# Nanobody design against ribosomal protein S6

The target was ribosomal protein S6 from Lasiosphaeria.

Target sequence: MLYEVIGMVRQGNLNEVKELVLIAGKTVLQQGGVIRDIKNWGTFMLPSSASLNQVRHTRAHYFLMRYDASTKTHREVYRELARDPRVIRATGVTLGNNKLETLSKFGPMNWRRMD

Starting nanobody, numbered sequentially along the chain: QVQLVESGGGLVQAGGSLRLSCAASGNLSEILSMGWYRQTPGSQRELVATIGGDLSSGAGNTNYVDSVKGRFTISGDNAKNTVYLQMSSLKPEDTAVYYCNLQDFDTDPIDLVNYWGQGTQVTVSS

Computed backbone of the complex, before any changes:
């Protein structure tokens, strides 16, 4: 089934975003999934401010991943991101959901590189 | 610019073996995975096998579609950015065009780039 996750990572260290994308991507691949897309949306305002490790954040570095996986794999990816101390917030949805399209309109919309 | 060069396809009798190889060259940032997909006319490309992260034989994360488990082995060579598919006990149902895939994680900007080979025909006769 096709899924999408959006990760909202604390600012200050781009390598943290790279590492989180790699962790999530490896989880998908290890369980027989297929990665369809990864996007770096950059820094945007959070819908509402959030605390992470007693620090208030109003902005986050957003990344997006789209992948084919089992429901079990998707839940694992979401849980790994949501539990990570560098992640302010994660959202995970099934592609084709109207809610997913709304979430996917944060930041630049570049769903696919085929070159 | 990245190029994938595939080799090893062909005609083989059922029960036979083939070894596919795919070498990547060009400006790669960080390989997330390499793998093999196959396609028959009128169908979507099907995952056959992937190897993630470390391409060294016996060290990477490998995945197989159930229909090829125990018959196909994916391996790689990090030094050559090359992946191999050892296909054994081939069946007529394995007949397809086999495509190499490489997923490169571009670190600037952070982006996934998929590269595909031209495809190599594998035909298994009964």
């Amino acid at each position: 089934m096709l899924y999408e996750v959006i990760g909202m990572v604390r600012q200050g260290n781009l390598n943290e975003v790279k590492e989180l994308v790699l962790i999530a991507g490896k989880t998908v691949l290890q369980q027989g999934g297929v990665i369809r897309d990864i996007k770096n949306w950059g820094t945007f305002m959070l819908p509402s401010s959030a605390s992470l490790n007693q620090v208030r954040h109003t902005r986050a570095h957003y990344f997006l991943m789209r992948y084919d996986a089992s429901t079990k794999t998707h839940r694992e990816v979401y849980r790994e991101l949501a539990r990570d101390p560098r992640v302010i917030r994660a959202t995970g949805v099934t592609l084709g959901n109207n809610k997913l399209e709304t979430l996917s309109k944060f930041g630049p919309m570049n769903w696919r590189r085929m070159d | 610019q990245v190029q994938l060069v595939e080799s090893g396809g062909g005609l083989v009798q059922a029960g036979g073996s083939l070894r596919l190889s795919c070498a990547a060259s060009g400006n790669l940032s960080e390989i997330l995975s390499m793998g093999w997909y196959r396609q028959t006319p009128g169908s979507q490309r099907e995952l056959v096998a992937t190897i993630g992260g470390d391409l060294s034989s016996g060290a990477g994360n490998t995945n197989y579609v159930d229909s090829v488990k125990g018959r196909f082995t994916i391996s790689g060579d990090n030094a050559k950015n090359t992946v191999y598919l050892q296909m054994s006990s081939l069946k007529p149902e394995d007949t397809a065009v086999y495509y190499c895939n490489l997923q490169d994680f571009d670190t600037d900007p952070i982006d996934l780039v998929n590269y595909w080979g031209q495809g190599t025909q594998v035909t298994v006769s009964s």

All structures and effects on binding described here were computed, and none was measured experimentally.

## E30Y, F105A and D111N

The first variant combined E30Y in CDR1 with F105A and D111N in CDR3. Binder Glu30 had rested against target Leu22, and Phe105 against target Lys18, Val21, Leu22 and Ile38. Asp111 had formed a salt bridge with target Lys39, near the like charge of Asp37.

Together the changes were predicted to impair binding, and the starting design remained the parent sequence. The variant could not be placed reliably. Alanine may have left a hydrophobic patch uncovered, but no change was isolated.

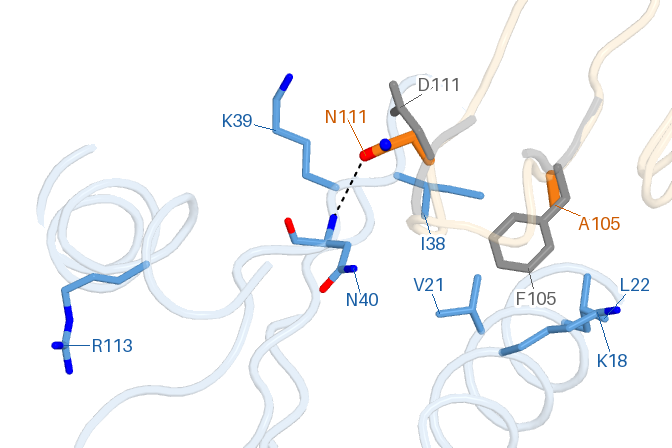
D111N and F105A, with old side chains gray, new ones orange and target residues, including Leu22, Ile38 and Lys39, blue. Throughout, dashed lines are the polar contacts of just the one model drawn; the text goes by what most predictions agree on, which may be fewer bonds.

## V113L

V113L enlarged a CDR3 valine that had no persistent contact with the target. The variant was inferior by the score and was dropped. Its position on the target was uncertain, and the contacts offered no explanation.

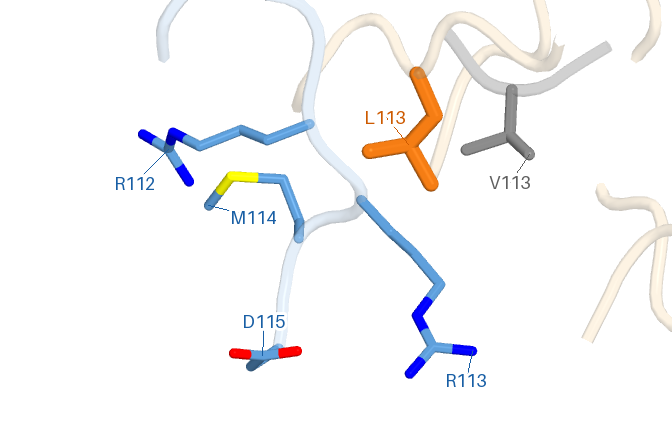
V113L with target Arg112, Arg113, Met114 and Asp115.

## T107Q

In CDR3, T107Q replaced a threonine that lay against Lys18 on the target helix. This was computed to be unfavorable, so threonine stayed. No dependable binding arrangement emerged. A short, branched side chain may suit this part of the loop better than flexible glutamine.

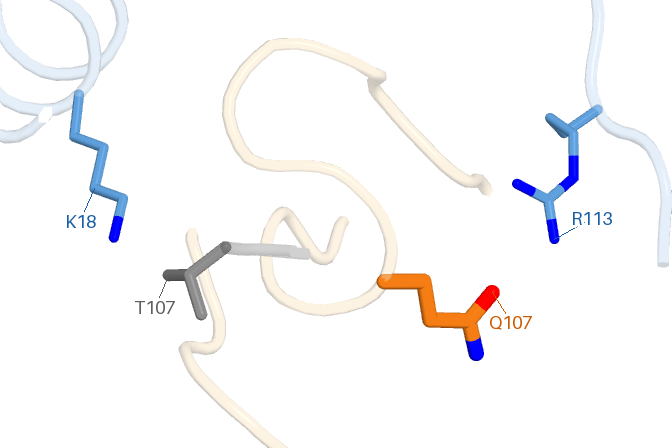
T107Q laid onto the earlier design's pose, with target Lys18 and Arg113.

## F105L

F105L exchanged the CDR3 ring that covered target Lys18, Val21, Leu22 and Ile38 for a smaller aliphatic group. The change was predicted to improve binding and entered the parent sequence.

The binder shifted, and Leu105 retained Val21, Leu22 and Ile38 while giving up Lys18. Leucine probably fitted more comfortably between the target's helix and strand while still covering their hydrophobic side chains.

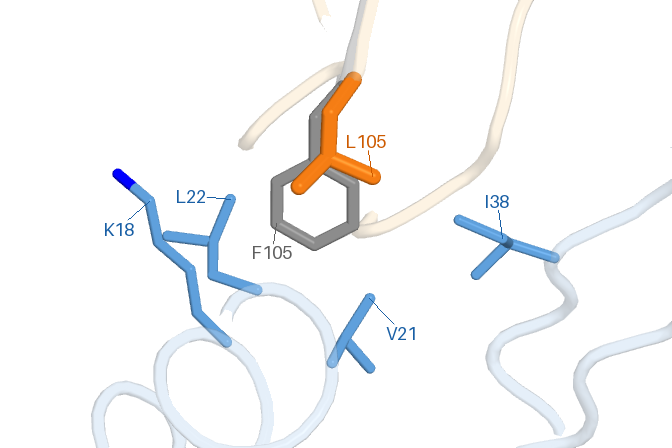
F105L with target Lys18, Val21, Leu22 and Ile38.

## L105W

L105W put tryptophan where binder Leu105 had met target Val21, Leu22 and Ile38. By the score this variant was far inferior, and leucine was kept. The model gave no trustworthy placement. Since phenylalanine had also trailed leucine, the site probably had limited room for broad, rigid rings.

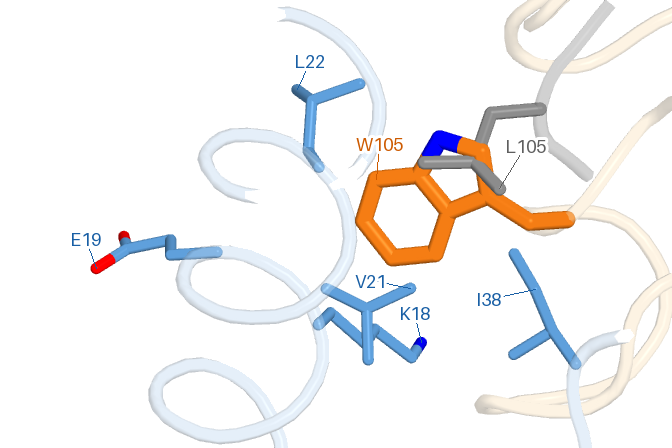
L105W with target Lys18, Glu19, Val21, Leu22 and Ile38.

## P109R

P109R replaced a CDR3 proline that only grazed target Asn40. It was predicted to improve binding greatly and was carried forward.

Arg109 made a backbone hydrogen bond to Asn40. Proline restricts the main chain and lacks an amide hydrogen, so its removal may have let the loop meet the target strand more closely. No salt bridge appeared to suggest a role for arginine's charge.

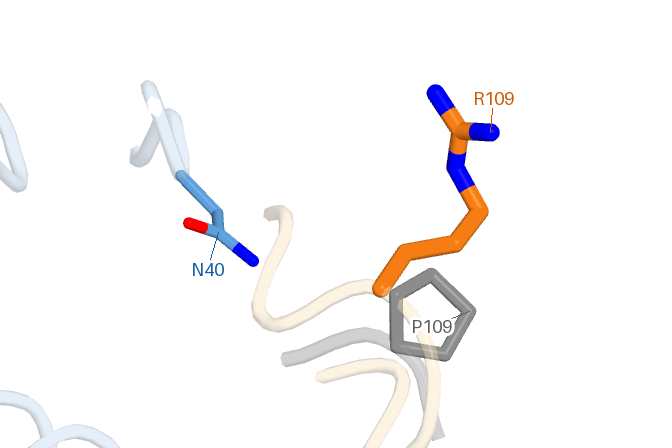
P109R with target Asn40.

## L32I, S33V and Q103D

This variant joined L32I and S33V in CDR1 with Q103D in CDR3. Binder Leu32 had brushed target Leu22, Leu29, Ile35 and Ile38, Ser33 had leaned on target Leu29, and Gln103 had hydrogen-bonded to the target's Ile35 backbone.

The combination was computed to be strongly unfavorable and was discarded. The modeled complex was unreliable. Aspartate is shorter than glutamine and lacks its hydrogen-bond donor, though the two beta-branched CDR1 residues could equally have been responsible.

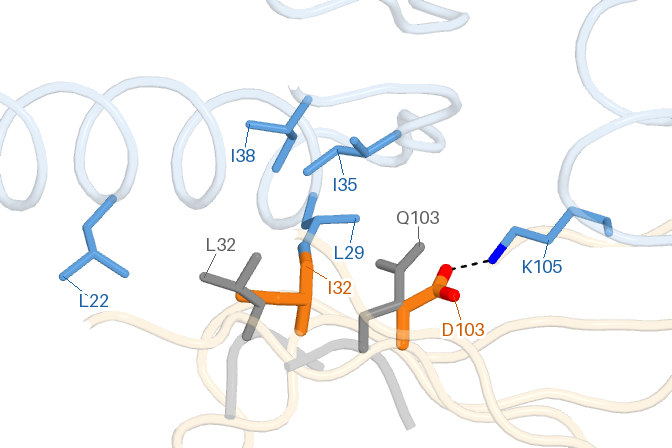
L32I and Q103D with target residues including Leu22, Leu29, Ile35 and Ile38.

## E30L, D111P and L112Y

E30L, D111P and L112Y were made together. In the parent sequence, Glu30 touched target Leu22, and Asp111 now hydrogen-bonded to the backbone of target Asn40. Leu112 lay over target Ile35, Asp37 and Ile38, pairing its backbone with that of Ile38.

The variant was predicted to impair binding severely and was not kept. It had no well-defined place on the target. Proline may have distorted the backbone pairing, or tyrosine crowded the strand, but the three effects could not be separated.

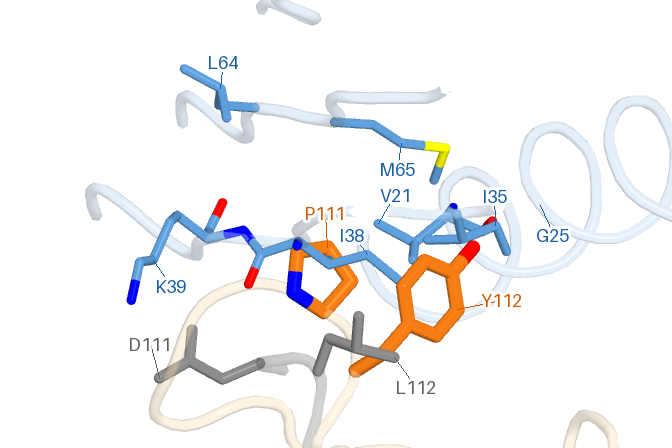
L112Y and D111P laid onto the earlier design's pose, with target residues including Ile35, Ile38 and Lys39.

## L105R

L105R substituted arginine for the binder leucine touching target Val21, Leu22 and Ile38. The result was far inferior by the score, leaving the parent sequence as it was. Although the new contacts could not be established, burying a long, charged side chain among these nonpolar residues would probably be costly.

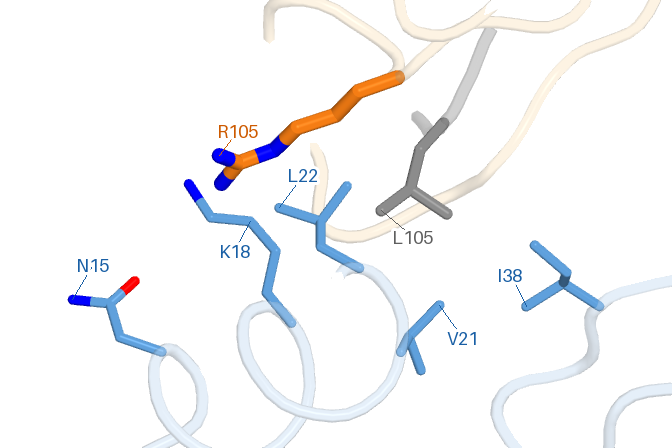
L105R laid onto the earlier design's pose, with target residues including Lys18, Val21, Leu22 and Ile38.

## Q103F

Q103F changed the CDR3 glutamine that hydrogen-bonded to the backbone of target Ile35. It was computed to be highly unfavorable, and glutamine was retained.

The binder's placement became doubtful. Phenylalanine's side chain cannot supply that hydrogen bond, and its bulk may have added to the cost. A need for glutamine's amide would also fit the earlier variant containing Q103D.

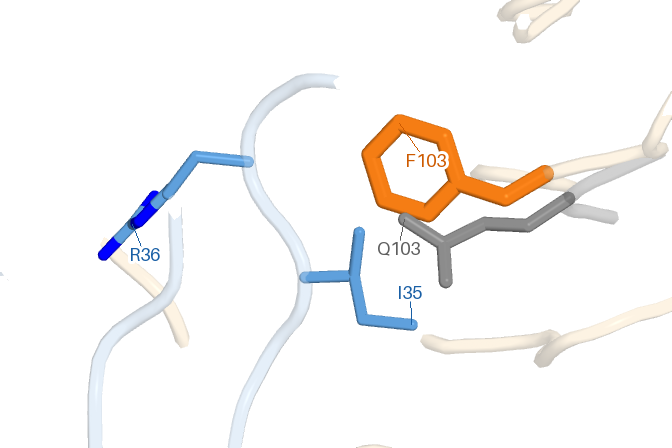
Q103F with target Ile35 and Arg36.

## I110N

With I110N, asparagine took the place of a CDR3 isoleucine seated against target Val17, Lys18 and Asn40. This was predicted to impair binding greatly, so Ile110 stayed.

Asn110 still reached Lys18 and Asn40 but no longer Val17. The loss suggested that hydrophobic contact with the helix mattered here, and that a polar amide of similar size could not provide it.

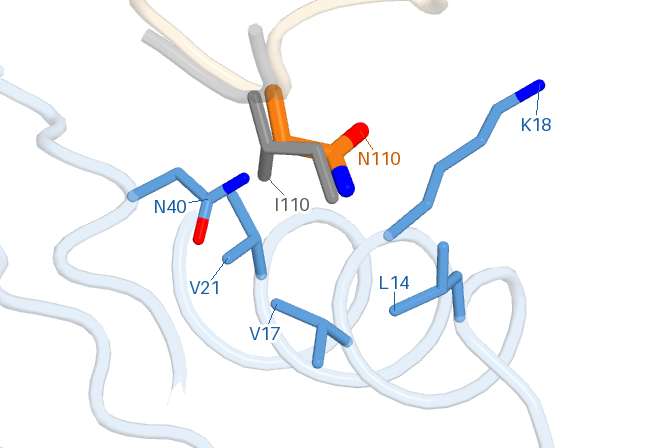
I110N with target Leu14, Val17, Lys18, Val21 and Asn40.

## S29Q

S29Q lengthened a CDR1 residue that made no consistent contact with the target. The variant was superior by the score and became the parent sequence. Gln29 formed no lasting contact either, so the interface did not explain the gain.

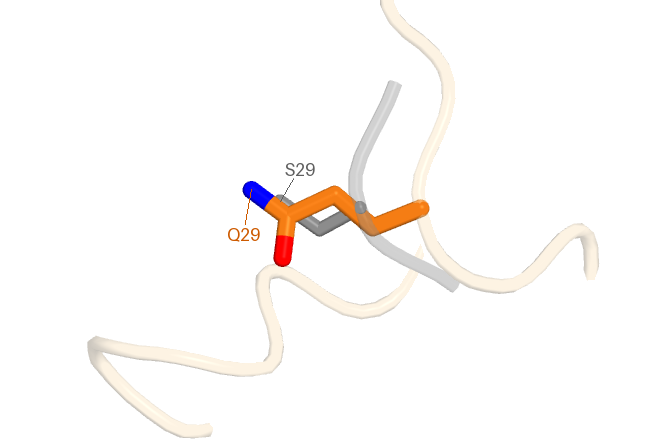
S29Q, with no target residue near enough to be drawn.

## G53S

In CDR2, G53S added a small polar side chain where glycine had lightly touched target Leu29. Predicted binding was essentially unchanged, and the parent sequence kept glycine. The binder shifted, leaving Ser53 without a regular partner on the target. Serine seemed to be tolerated without adding anything.

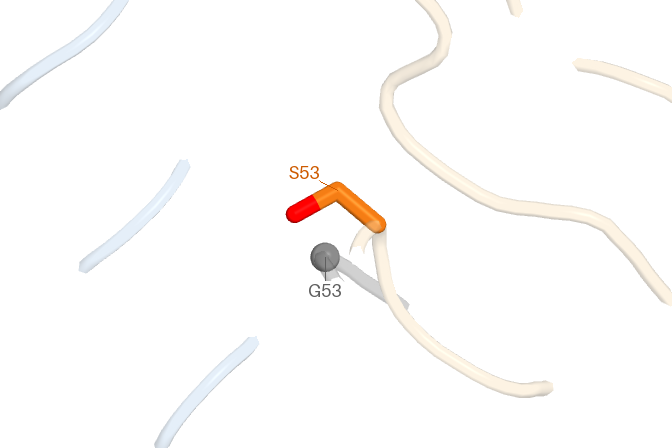
G53S, with the old binder laid onto the new pose and no target residue near enough to be drawn.

## L105K

L105K placed lysine at the CDR3 position that contacted target Val21, Leu22 and Ile38. The change was computed to be very unfavorable and was rejected.

The binder adopted a different pose, in which Lys105 touched only Leu22. As with arginine, the likely cause was a charged group that could not be buried in the hydrophobic patch.

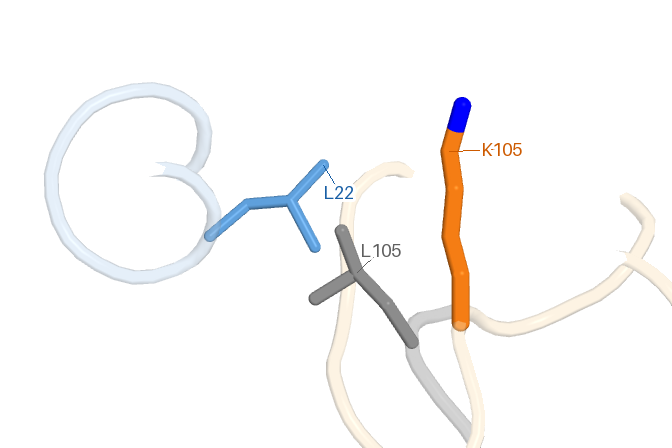
L105K with target Leu22, the old binder laid onto the new pose.

## L112F

L112F altered the CDR3 leucine that now sat against target Asp37 and Ile38 and shared a backbone hydrogen bond with Ile38. This variant proved far inferior by the score and was set aside.

Phe112 touched target Ile35, Arg36, Asp37 and Ile38, but the binder shifted, the backbone bond disappeared and binder Leu105 lost its contact with Ile38. The ring apparently gained its wider reach by displacing the loop from the strand.

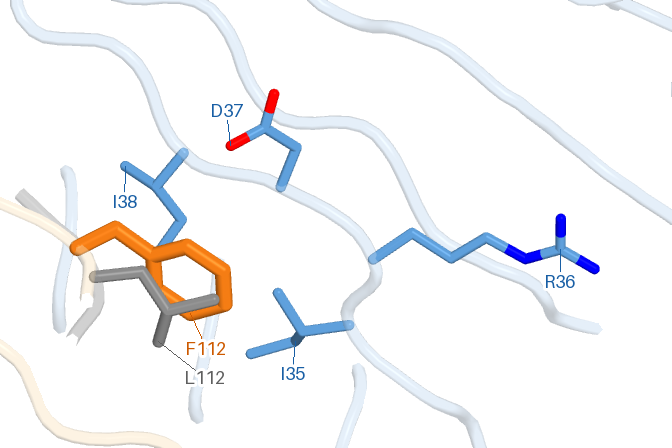
L112F with target Ile35, Arg36, Asp37 and Ile38.

## L28I, G58P and D111E

This variant carried L28I in CDR1, G58P in CDR2 and D111E in CDR3. Neither Leu28 nor Gly58 had a stable target contact, and Asp111 by now only skimmed target Ile38. The set was predicted to improve binding and was adopted.

Ile28 and Pro58 likewise made no sustained contact, while Glu111 lightly touched target Ile38 and Asn40. A salt bridge between binder Glu30 and target Lys26 was lost. These contacts did not account for the gain, and no single change could be credited.

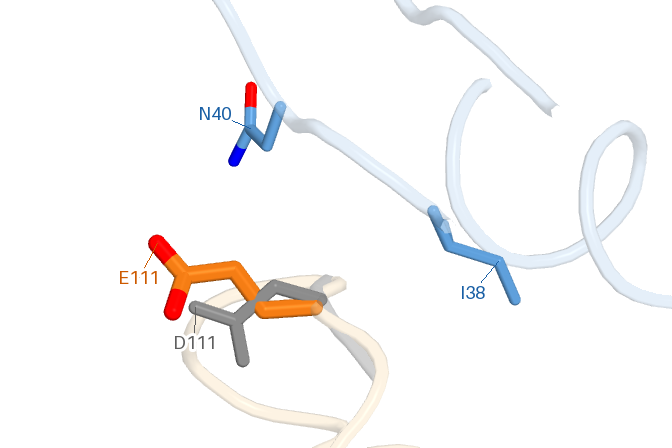
D111E with target Ile38 and Asn40.

## The resulting design

The best design carried L28I, S29Q, G58P, F105L, P109R and D111E. It was far superior to the start by the score, and its interface was modeled with confidence.

Final sequence: QVQLVESGGGLVQAGGSLRLSCAASGNIQEILSMGWYRQTPGSQRELVATIGGDLSSPAGNTNYVDSVKGRFTISGDNAKNTVYLQMSSLKPEDTAVYYCNLQDLDTDRIELVNYWGQGTQVTVSS

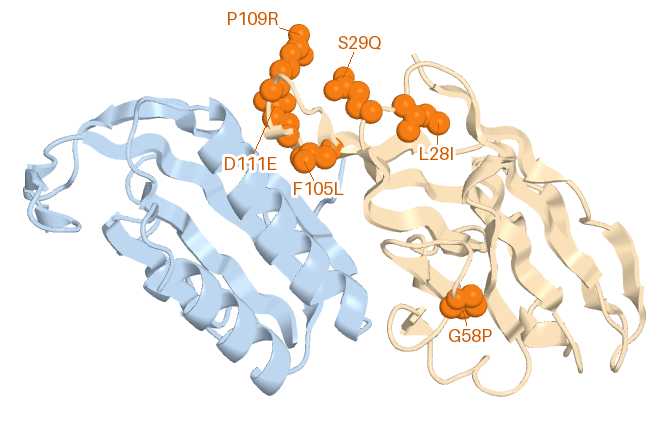
The final complex, with the target pale blue, the binder pale orange and side chains that differ from the start as orange spheres.

## What the target wants from a binder

The predictions favored a CDR3 that covered the target's helix with aliphatic side chains and hydrogen-bonded along the neighboring strand. Binder Leu105 covered target Val21, Leu22 and Ile38, while Ile110 met target Leu14, Val17, Lys18, Val21 and Asn40. Binder Thr107, preferred over glutamine, rested on Lys18.

Along the strand, the predictions favored glutamine at binder position 103 to bond with the Ile35 backbone, leucine at 112 with its backbone paired to Ile38, and arginine over proline at 109, with a backbone bond to Asn40. The framework extended the modeled interface, with binder Leu47 on target Val34, Gly60 bonded to Gly32, Asn61 on Gln30, and Asn63 reaching both Gly32 and Val34. These framework positions were never varied, so their preferences remained unknown.

By these predictions, the changes most to avoid were tryptophan or a positive charge at 105, a polar residue such as asparagine at 110, and an aromatic ring at 103 or 112. Moderately sized hydrophobic side chains and intact hydrogen bonds to the strand were favored over added bulk.